# Nanobody substitutions against a DUF3850 protein

The target is a DUF3850 domain-containing protein from Enterobacterales.

Target sequence: MRKIHCLKITPEHFEAVCNGTKKAELRINDRNFHCGDYLLLCEFKSEFTPDVILVEVTHILPVKDFINSGSDWVVLSISTTPHDYAIEILAAKLRELS

Starting nanobody, numbered sequentially along the chain: EVQLVESGGGLVKPGGSLRLSCAASGFPVDSAFMAWFRQAPGKEREFVSAIFGSGKTYYVDSVKGRFTISRDNAKNSLYLQMNSLRAEDTAVYYCAALLLDGGTDELLGYWGQGTLVTVSS

This is the structural model for those sequences.
Amino acid sequence: MRKIHCLKITPEHFEAVCNGTKKAELRINDRNFHCGDYLLLCEFKSEFTPDVILVEVTHILPVKDFINSGSDWVVLSISTTPHDYAIEILAAKLRELS
Amino acid sequence: EVQLVESGGGLVKPGGSLRLSCAASGFPVDSAFMAWFRQAPGKEREFVSAIFGSGKTYYVDSVKGRFTISRDNAKNSLYLQMNSLRAEDTAVYYCAALLLDGGTDELLGYWGQGTLVTVSS
């Protein structure tokens, strides 16, 4: 089962993901990310805003393959999910949680 | 404590209309992915409609043009306006929410107890 990881994102980065200019996330791999997983990026300033965007992890680059001090870091390649498809994924998640 | 309480179900003739309400407590409805599901006897629970925190909406094809999802942030409530009802719409309708737990960053799912809609001559 593909996982949905909920991640906080700044308003500036959120807008960049939404308009398609930001296609990667640099994160500590504390969530055991896998290709095909989804990230639910939740806009956060001092509290969550009503805006979220669902993206798919298409590639994971372990930073340690290139930088010795980057052992826990990964670069996640992300692709935006069309609105209708994102809703289907979230609805399926709700059904699972029932 | 999160609670979802549906109301507005009942018996209606084909072609009729009905408005379902879902009173939410414990979270703002505009901060969650809110959805309606339905379950006909002997079938699995089926997605009907959803609204994002931003107000964007989605409908399963079988209800497009007949059902309208909406919310009232002041009353913290979710609604489903159902028009041109058909016998196949007969089901228990459930209000559901996906919330982000700010403490653990986990998605949590909550469901109401359901409200019965019967469409019959």
């Amino acid at each position: 089962m593909r996982k949905i990881h909920c991640l906080k994102i700044t308003p500036e980065h959120f807008e960049a993901v939404c308009n398609g200019t930001k296609k990667a996330e640099l994160r500590i791999n504390d969530r055991n990310f896998h290709c095909g997983d989804y990230l639910l990026l939740c806009e956060f300033k001092s509290e969550f805003t009503p805006d979220v965007i669902l993206v798919e992890v298409t590639h994971i680059l372990p930073v340690k393959d290139f930088i010795n001090s980057g052992s826990d870091w990964v670069v996640l390649s992300i692709s935006t999910t069309p609105h209708d498809y994102a809703i289907e994924i979230l609805a399926a998640k709700l059904r699972e949680l029932s | 404590e999160v609670q979802l309480v549906e109301s507005g179900g009942g018996l209606v003739k084909p072609g009729g209309s009905l408005r379902l309400s879902c009173a939410a407590s414990g979270f703002p409805v505009d901060s969650a992915f809110m959805a309606w599901f339905r379950q006909a006897p002997g079938k699995e629970r089926e997605f009907v409609s959803a609204i994002f925190g931003s107000g964007k909406t989605y409908y399963v094809d079988s209800v497009k043009g007949r059902f309208t999802i909406s919310r009232d942030n002041a009353k913290n409530s979710l609604y489903l306006q159902m028009n041109s009802l058909r016998a196949e719409d007969t089901a228990v309708y459930y209000c559901a929410a996906l919330l982000l737990d700010g403490g653990t960053d986990e998605l949590l799912g909550y469901w109401g107890q359901g409200t019965l809609v019967t469409v019959s001559s």

All structures and binding effects here are computed predictions that only experiments could confirm.

## 1. Y58M

What happens when Y58M replaces an aromatic ring in the binder's CDR2 with a flexible chain? The variant ranks about level with the starting design, which remains the baseline, the best design so far. Methionine keeps tyrosine's packing against target D84 and I87 and also reaches E88, suggesting that the ring is not essential.

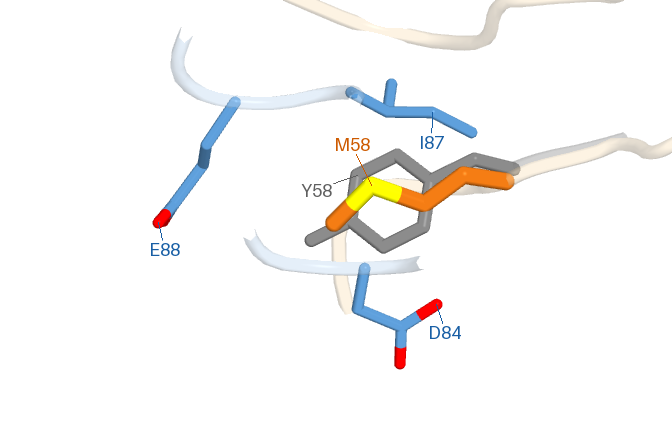
Y58M with target D84, I87 and E88, showing the old side chain in gray, the new one in orange and target residues in blue. Here and below, any dashes link polar atoms that lie close in one sampled model; the text follows the consensus of the predictions, so the two can differ.

## 2. A96L

How does the binder respond to a larger framework side chain, A96L? It ranks far lower, and alanine stays. The alanine methyl rests against L94 on a target helix. Leucine may be too bulky for that space, but the variant cannot be placed reliably on the target, so crowding is only an inference.

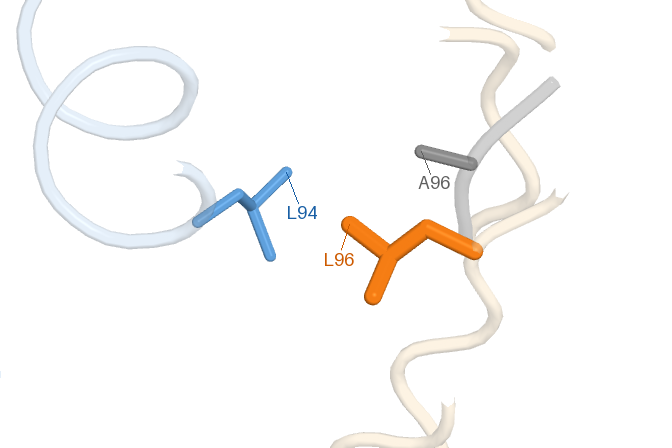
A96L beside target L94.

## 3. A50G

Does removing a CDR2 methyl group through A50G matter? Predicted binding is essentially unchanged, so the baseline stands. Alanine only grazes target I87, and glycine makes no lasting contact. Changes elsewhere may cancel out: binder Y58, for example, gains a hydrogen bond to target H83 but stops packing against D84.

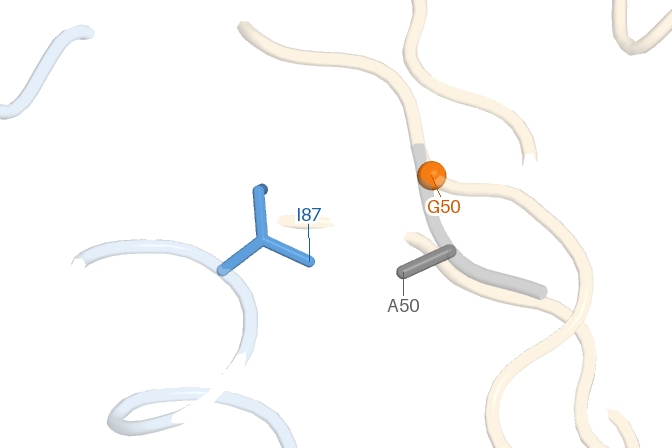
A50G beside target I87.

## 4. L98W

What does the broad ring introduced by L98W do in CDR3? It is predicted to impair binding, and leucine is retained. Leucine lies against the target's helical residues L90, K93 and L94. Tryptophan is also hydrophobic but may fit poorly among them, although no dependable model of its contacts is available to show this.

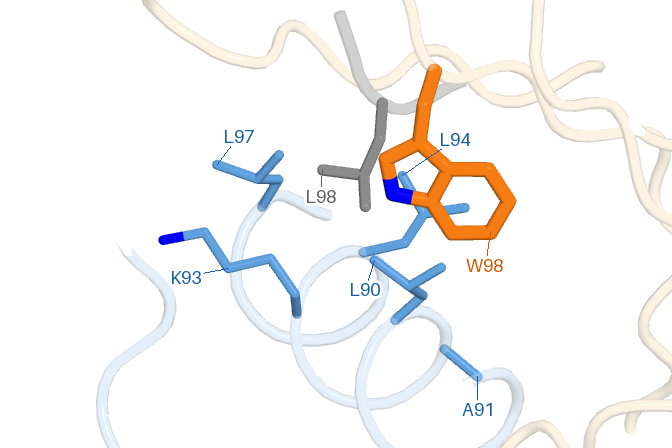
L98W with target L90, A91, K93, L94 and L97.

## 5. A97L

What about enlarging the neighboring CDR3 residue with A97L? The ranking hardly moves, and the substitution is not kept. Both alanine and leucine merely brush target L94, so the added carbons appear to find little target surface to cover. Binder F37 picks up contact with target R95, without evident benefit.

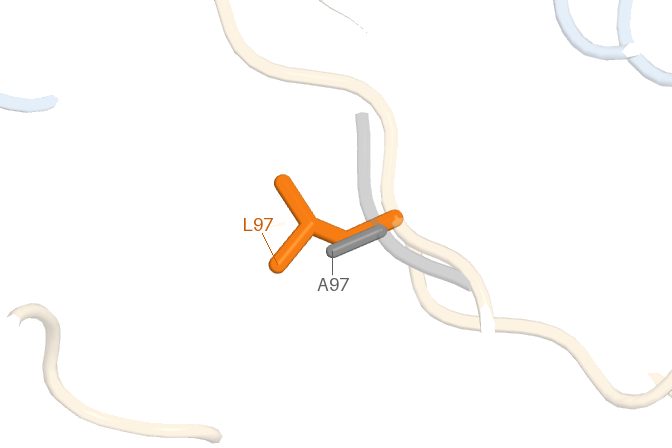
A97L, with the old binder superimposed on the new pose.

## 6. D105N

How does neutralizing a CDR3 charge with D105N play out? The modelled interface holds steady, leaving the baseline in place. Aspartate forms a salt bridge with target R31, whereas asparagine only skims C6 and R31. Either the bridge contributes little or new contacts compensate, such as binder L107 against target L40.

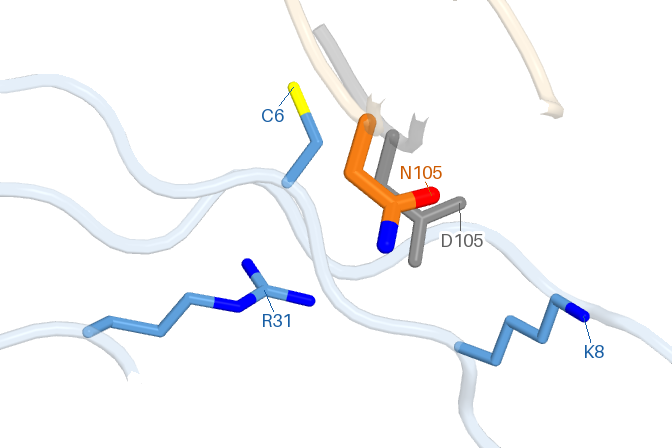
D105N with target C6, K8 and R31.

## 7. G53L

What follows when G53L gives a CDR2 glycine a side chain? The variant ranks about the same, and glycine stays. Leucine packs against target P50 and V52, where glycine scarcely reached P50. Added hydrophobic contact does not automatically improve predicted binding.

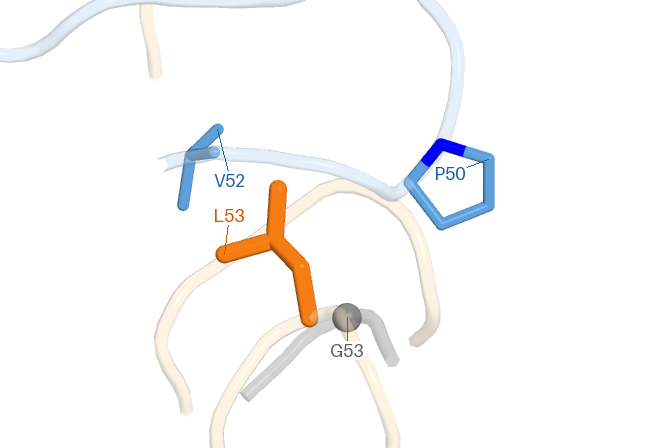
G53L with target P50 and V52.

## 8. F52T

Where does F52T, which trades a CDR2 ring for a small polar side chain, leave the design? It ranks far higher and becomes the baseline. Phenylalanine lay against target H83, I87 and L90, while threonine only grazes I87.

Elsewhere, binder F37 and W111 gain packing against target R95, and binder Y58 against target E88, though binder L98 loses target K93. One interpretation is that removing the ring lets the nanobody settle more favorably along the helix.

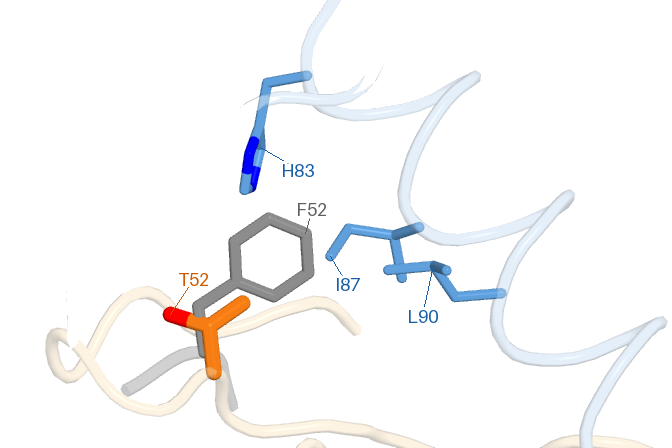
F52T with target H83, I87 and L90.

## 9. Y58N

With T52 in place, what does Y58N do in CDR2? Predicted binding stays much the same, so tyrosine remains. Asparagine preserves packing against target D84 and I87, gives up the packing and hydrogen bond with E88, and bonds to the backbone of D84. One polar interaction seems to stand in for another.

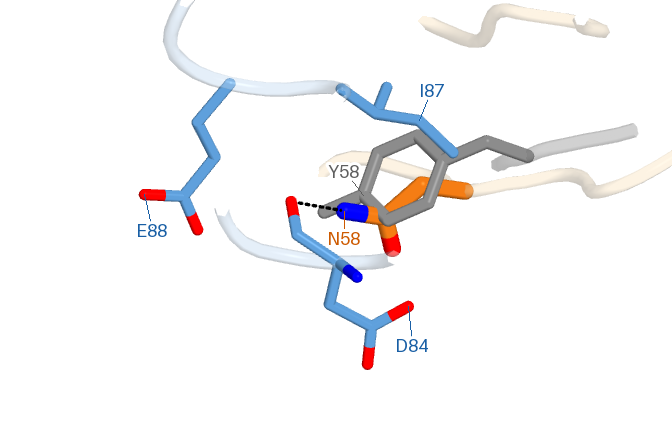
Y58N with target D84, I87 and E88.

## 10. E106T

Does E106T, removing a negative charge from CDR3, shift the ranking? Not appreciably, and the baseline is unchanged. Glutamate has no persistent target partner and threonine only brushes target C6, consistent with a position that contributes little to the interface.

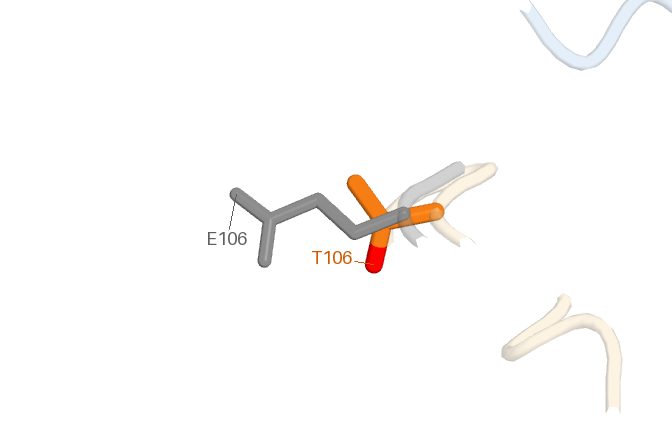
The E106T substitution in the binder.

## 11. T104S

What comes of trimming a methyl group from CDR3 with T104S? The modelled interface neither improves nor deteriorates noticeably, and threonine stays. Neither side chain holds a contact with the target, so there is apparently little to gain or lose.

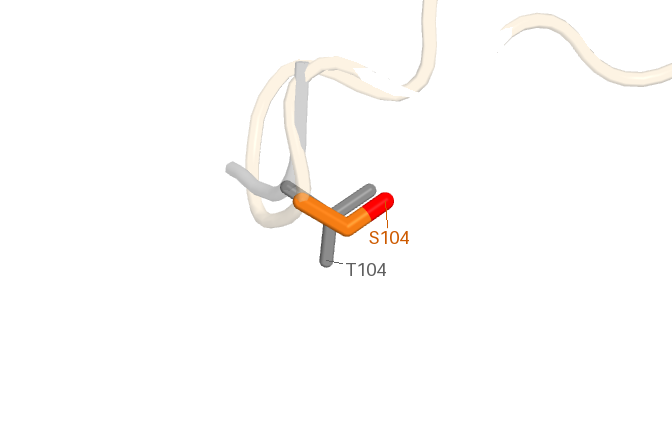
The T104S substitution in the binder.

## 12. L100V

How does a shorter hydrophobic residue in CDR3, L100V, fare? The substitution is predicted to improve binding and joins T52 in the baseline. Leucine contacted target C6, C42 and F48, while valine keeps only C6. Binder D105, however, gains a salt bridge with target K8. The smaller side chain may let the loop sit better against the strand carrying C6 and K8.

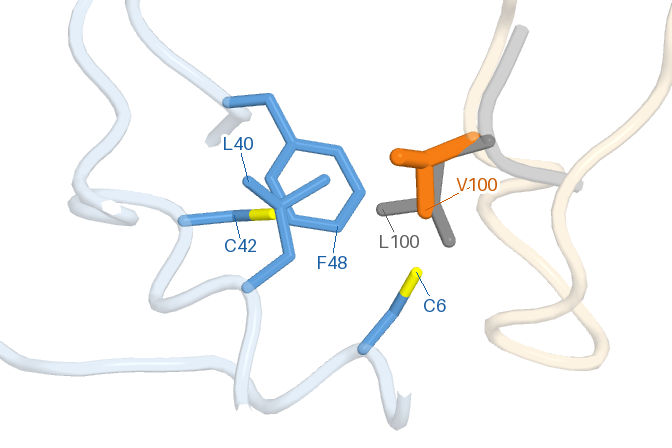
L100V with target C6, L40, C42 and F48.

## 13. D30E

What if D30E lengthens an acidic side chain in CDR1? The variant ranks alongside the baseline and is not carried forward. The charge is conserved, and the extra reach finds no new partner: both residues make only glancing contact with target P50.

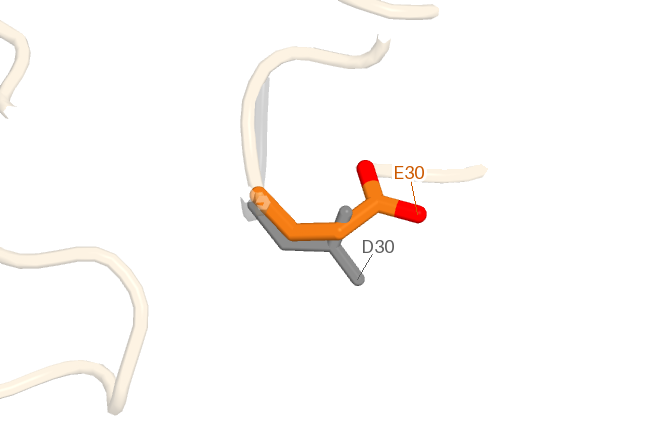
The D30E substitution in the binder.

## 14. Y58K

What is the effect of placing a positive charge in CDR2 with Y58K? Predicted binding is about equal, and tyrosine again stays. Lysine packs against target I87 and E88 and replaces the hydrogen bond to E88 with a salt bridge. Contact with target D84 disappears, as does that of binder F47 with target I87, perhaps offsetting the charge pairing.

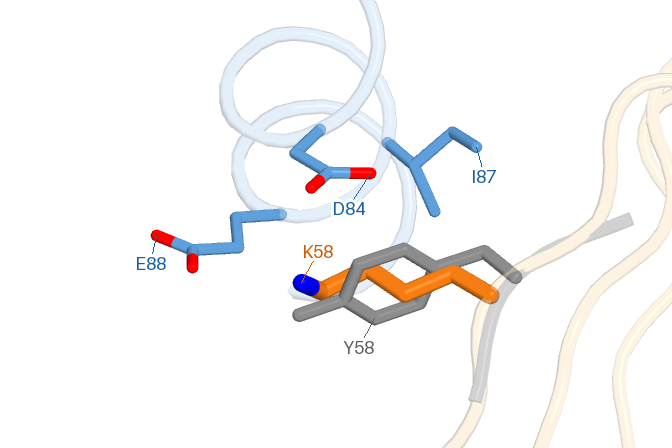
Y58K with target D84, I87 and E88.

## 15. L107D

How does CDR3 take L107D, an exchange of hydrocarbon for carboxylate? The modelled interface deteriorates sharply, so leucine is kept. Leucine packs against target I4, C6 and K93. Aspartate retains C6 and K93, even forming a salt bridge with the latter, but loses I4.

Burying a charge beside nonpolar strand residues probably costs more than the bridge returns. Distant contacts shift too: binder S54 gains a hydrogen bond to target D51, while binder F33 and F37 lose target A91 and R95, respectively.

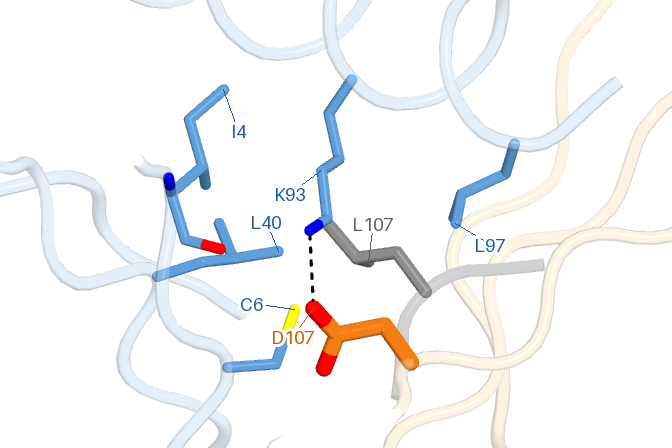
L107D with target I4, C6, L40, K93 and L97.

## 16. G53I

Back in CDR2, what does G53I bring? The variant ranks lower, and glycine remains. Isoleucine packs against target P50, which glycine only grazed, so the contacts do not explain the decline. Leucine was tolerated here, and isoleucine's branching next to the backbone may strain the loop, although the two were tried on different baselines.

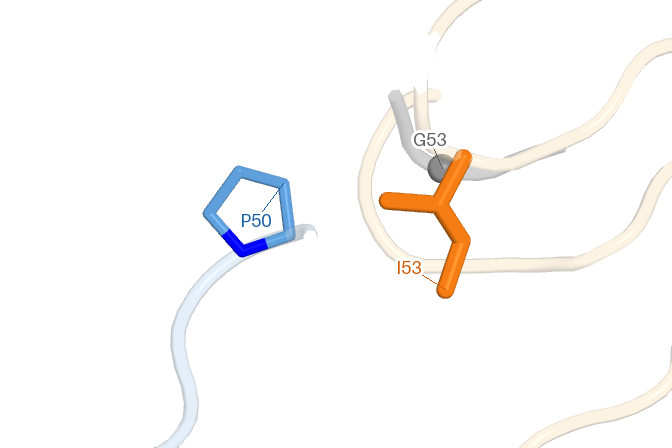
G53I beside target P50.

## 17. D105L

What happens when D105L makes an acidic CDR3 position hydrophobic? The modelled interface improves, and this variant becomes the baseline. Salt bridges with target K8 and R31 give way to packing against C6, K8 and F48. Binder V100 also reaches target C42, and binder T57 gains a backbone hydrogen bond with target H83.

Since asparagine made little difference on an earlier baseline, the gain plausibly comes from leucine's nonpolar surface more than from removing the charge. Even a lysine offers a hydrocarbon stem to pack against.

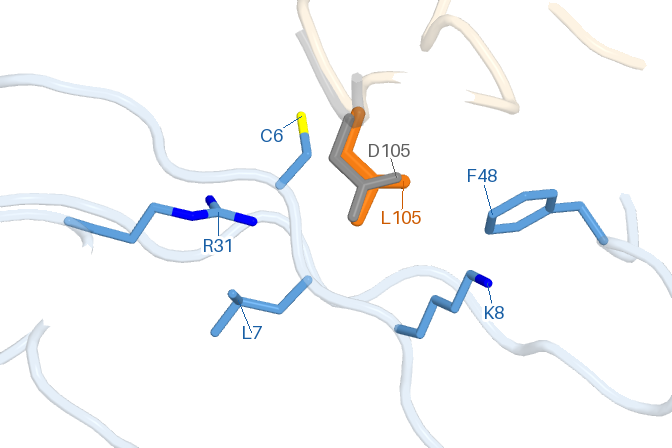
D105L with target C6, L7, K8, R31 and F48.

## The resulting design

The best design overall carries F52T, L100V and D105L. It ranks far higher than the start, and its interface is predicted with confidence.

Final sequence: EVQLVESGGGLVKPGGSLRLSCAASGFPVDSAFMAWFRQAPGKEREFVSAITGSGKTYYVDSVKGRFTISRDNAKNSLYLQMNSLRAEDTAVYYCAALLVDGGTLELLGYWGQGTLVTVSS

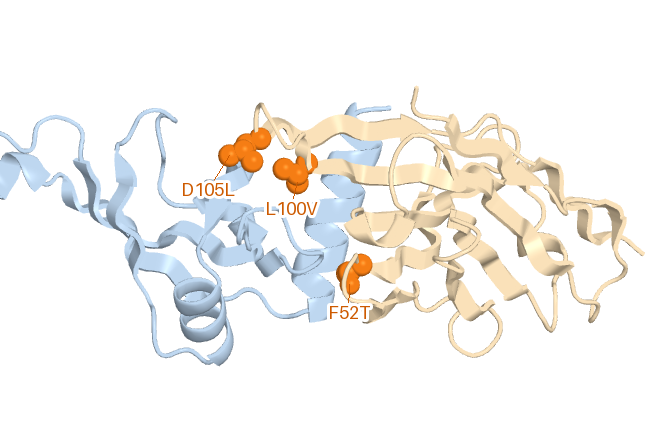
The final complex, with the target in pale blue, the binder in pale orange and side chains that differ from the start as orange spheres.

## What does this target want from a binder?

The predictions favor a hydrophobic surface against the target's helical face of I87, L90, A91 and L94. Binder F33, F37, F47 and W111 supply aromatic rings, alongside a small A96 and an aliphatic L98. Polar contacts flank this core: binder E44 and R45 engage target R95 through a salt bridge and a backbone hydrogen bond, while binder T57 and Y58 hydrogen-bond to target H83 and E88, respectively. Binder position 58 also tolerates methionine, asparagine or lysine.

At the target patch around I4, C6, K8, C42 and F48, the models prefer aliphatic CDR3 side chains, with valine at 100 and leucine at 105 and 107. In CDR2 they favor threonine over phenylalanine at 52, and glycine suffices at 53.

The predictions argue against extra bulk at binder positions 96 and 98, isoleucine at 53 and a negative charge at 107. In these models, well-fitting nonpolar side chains at 105 and 107 do more for binding than the salt bridges that aspartate forms there.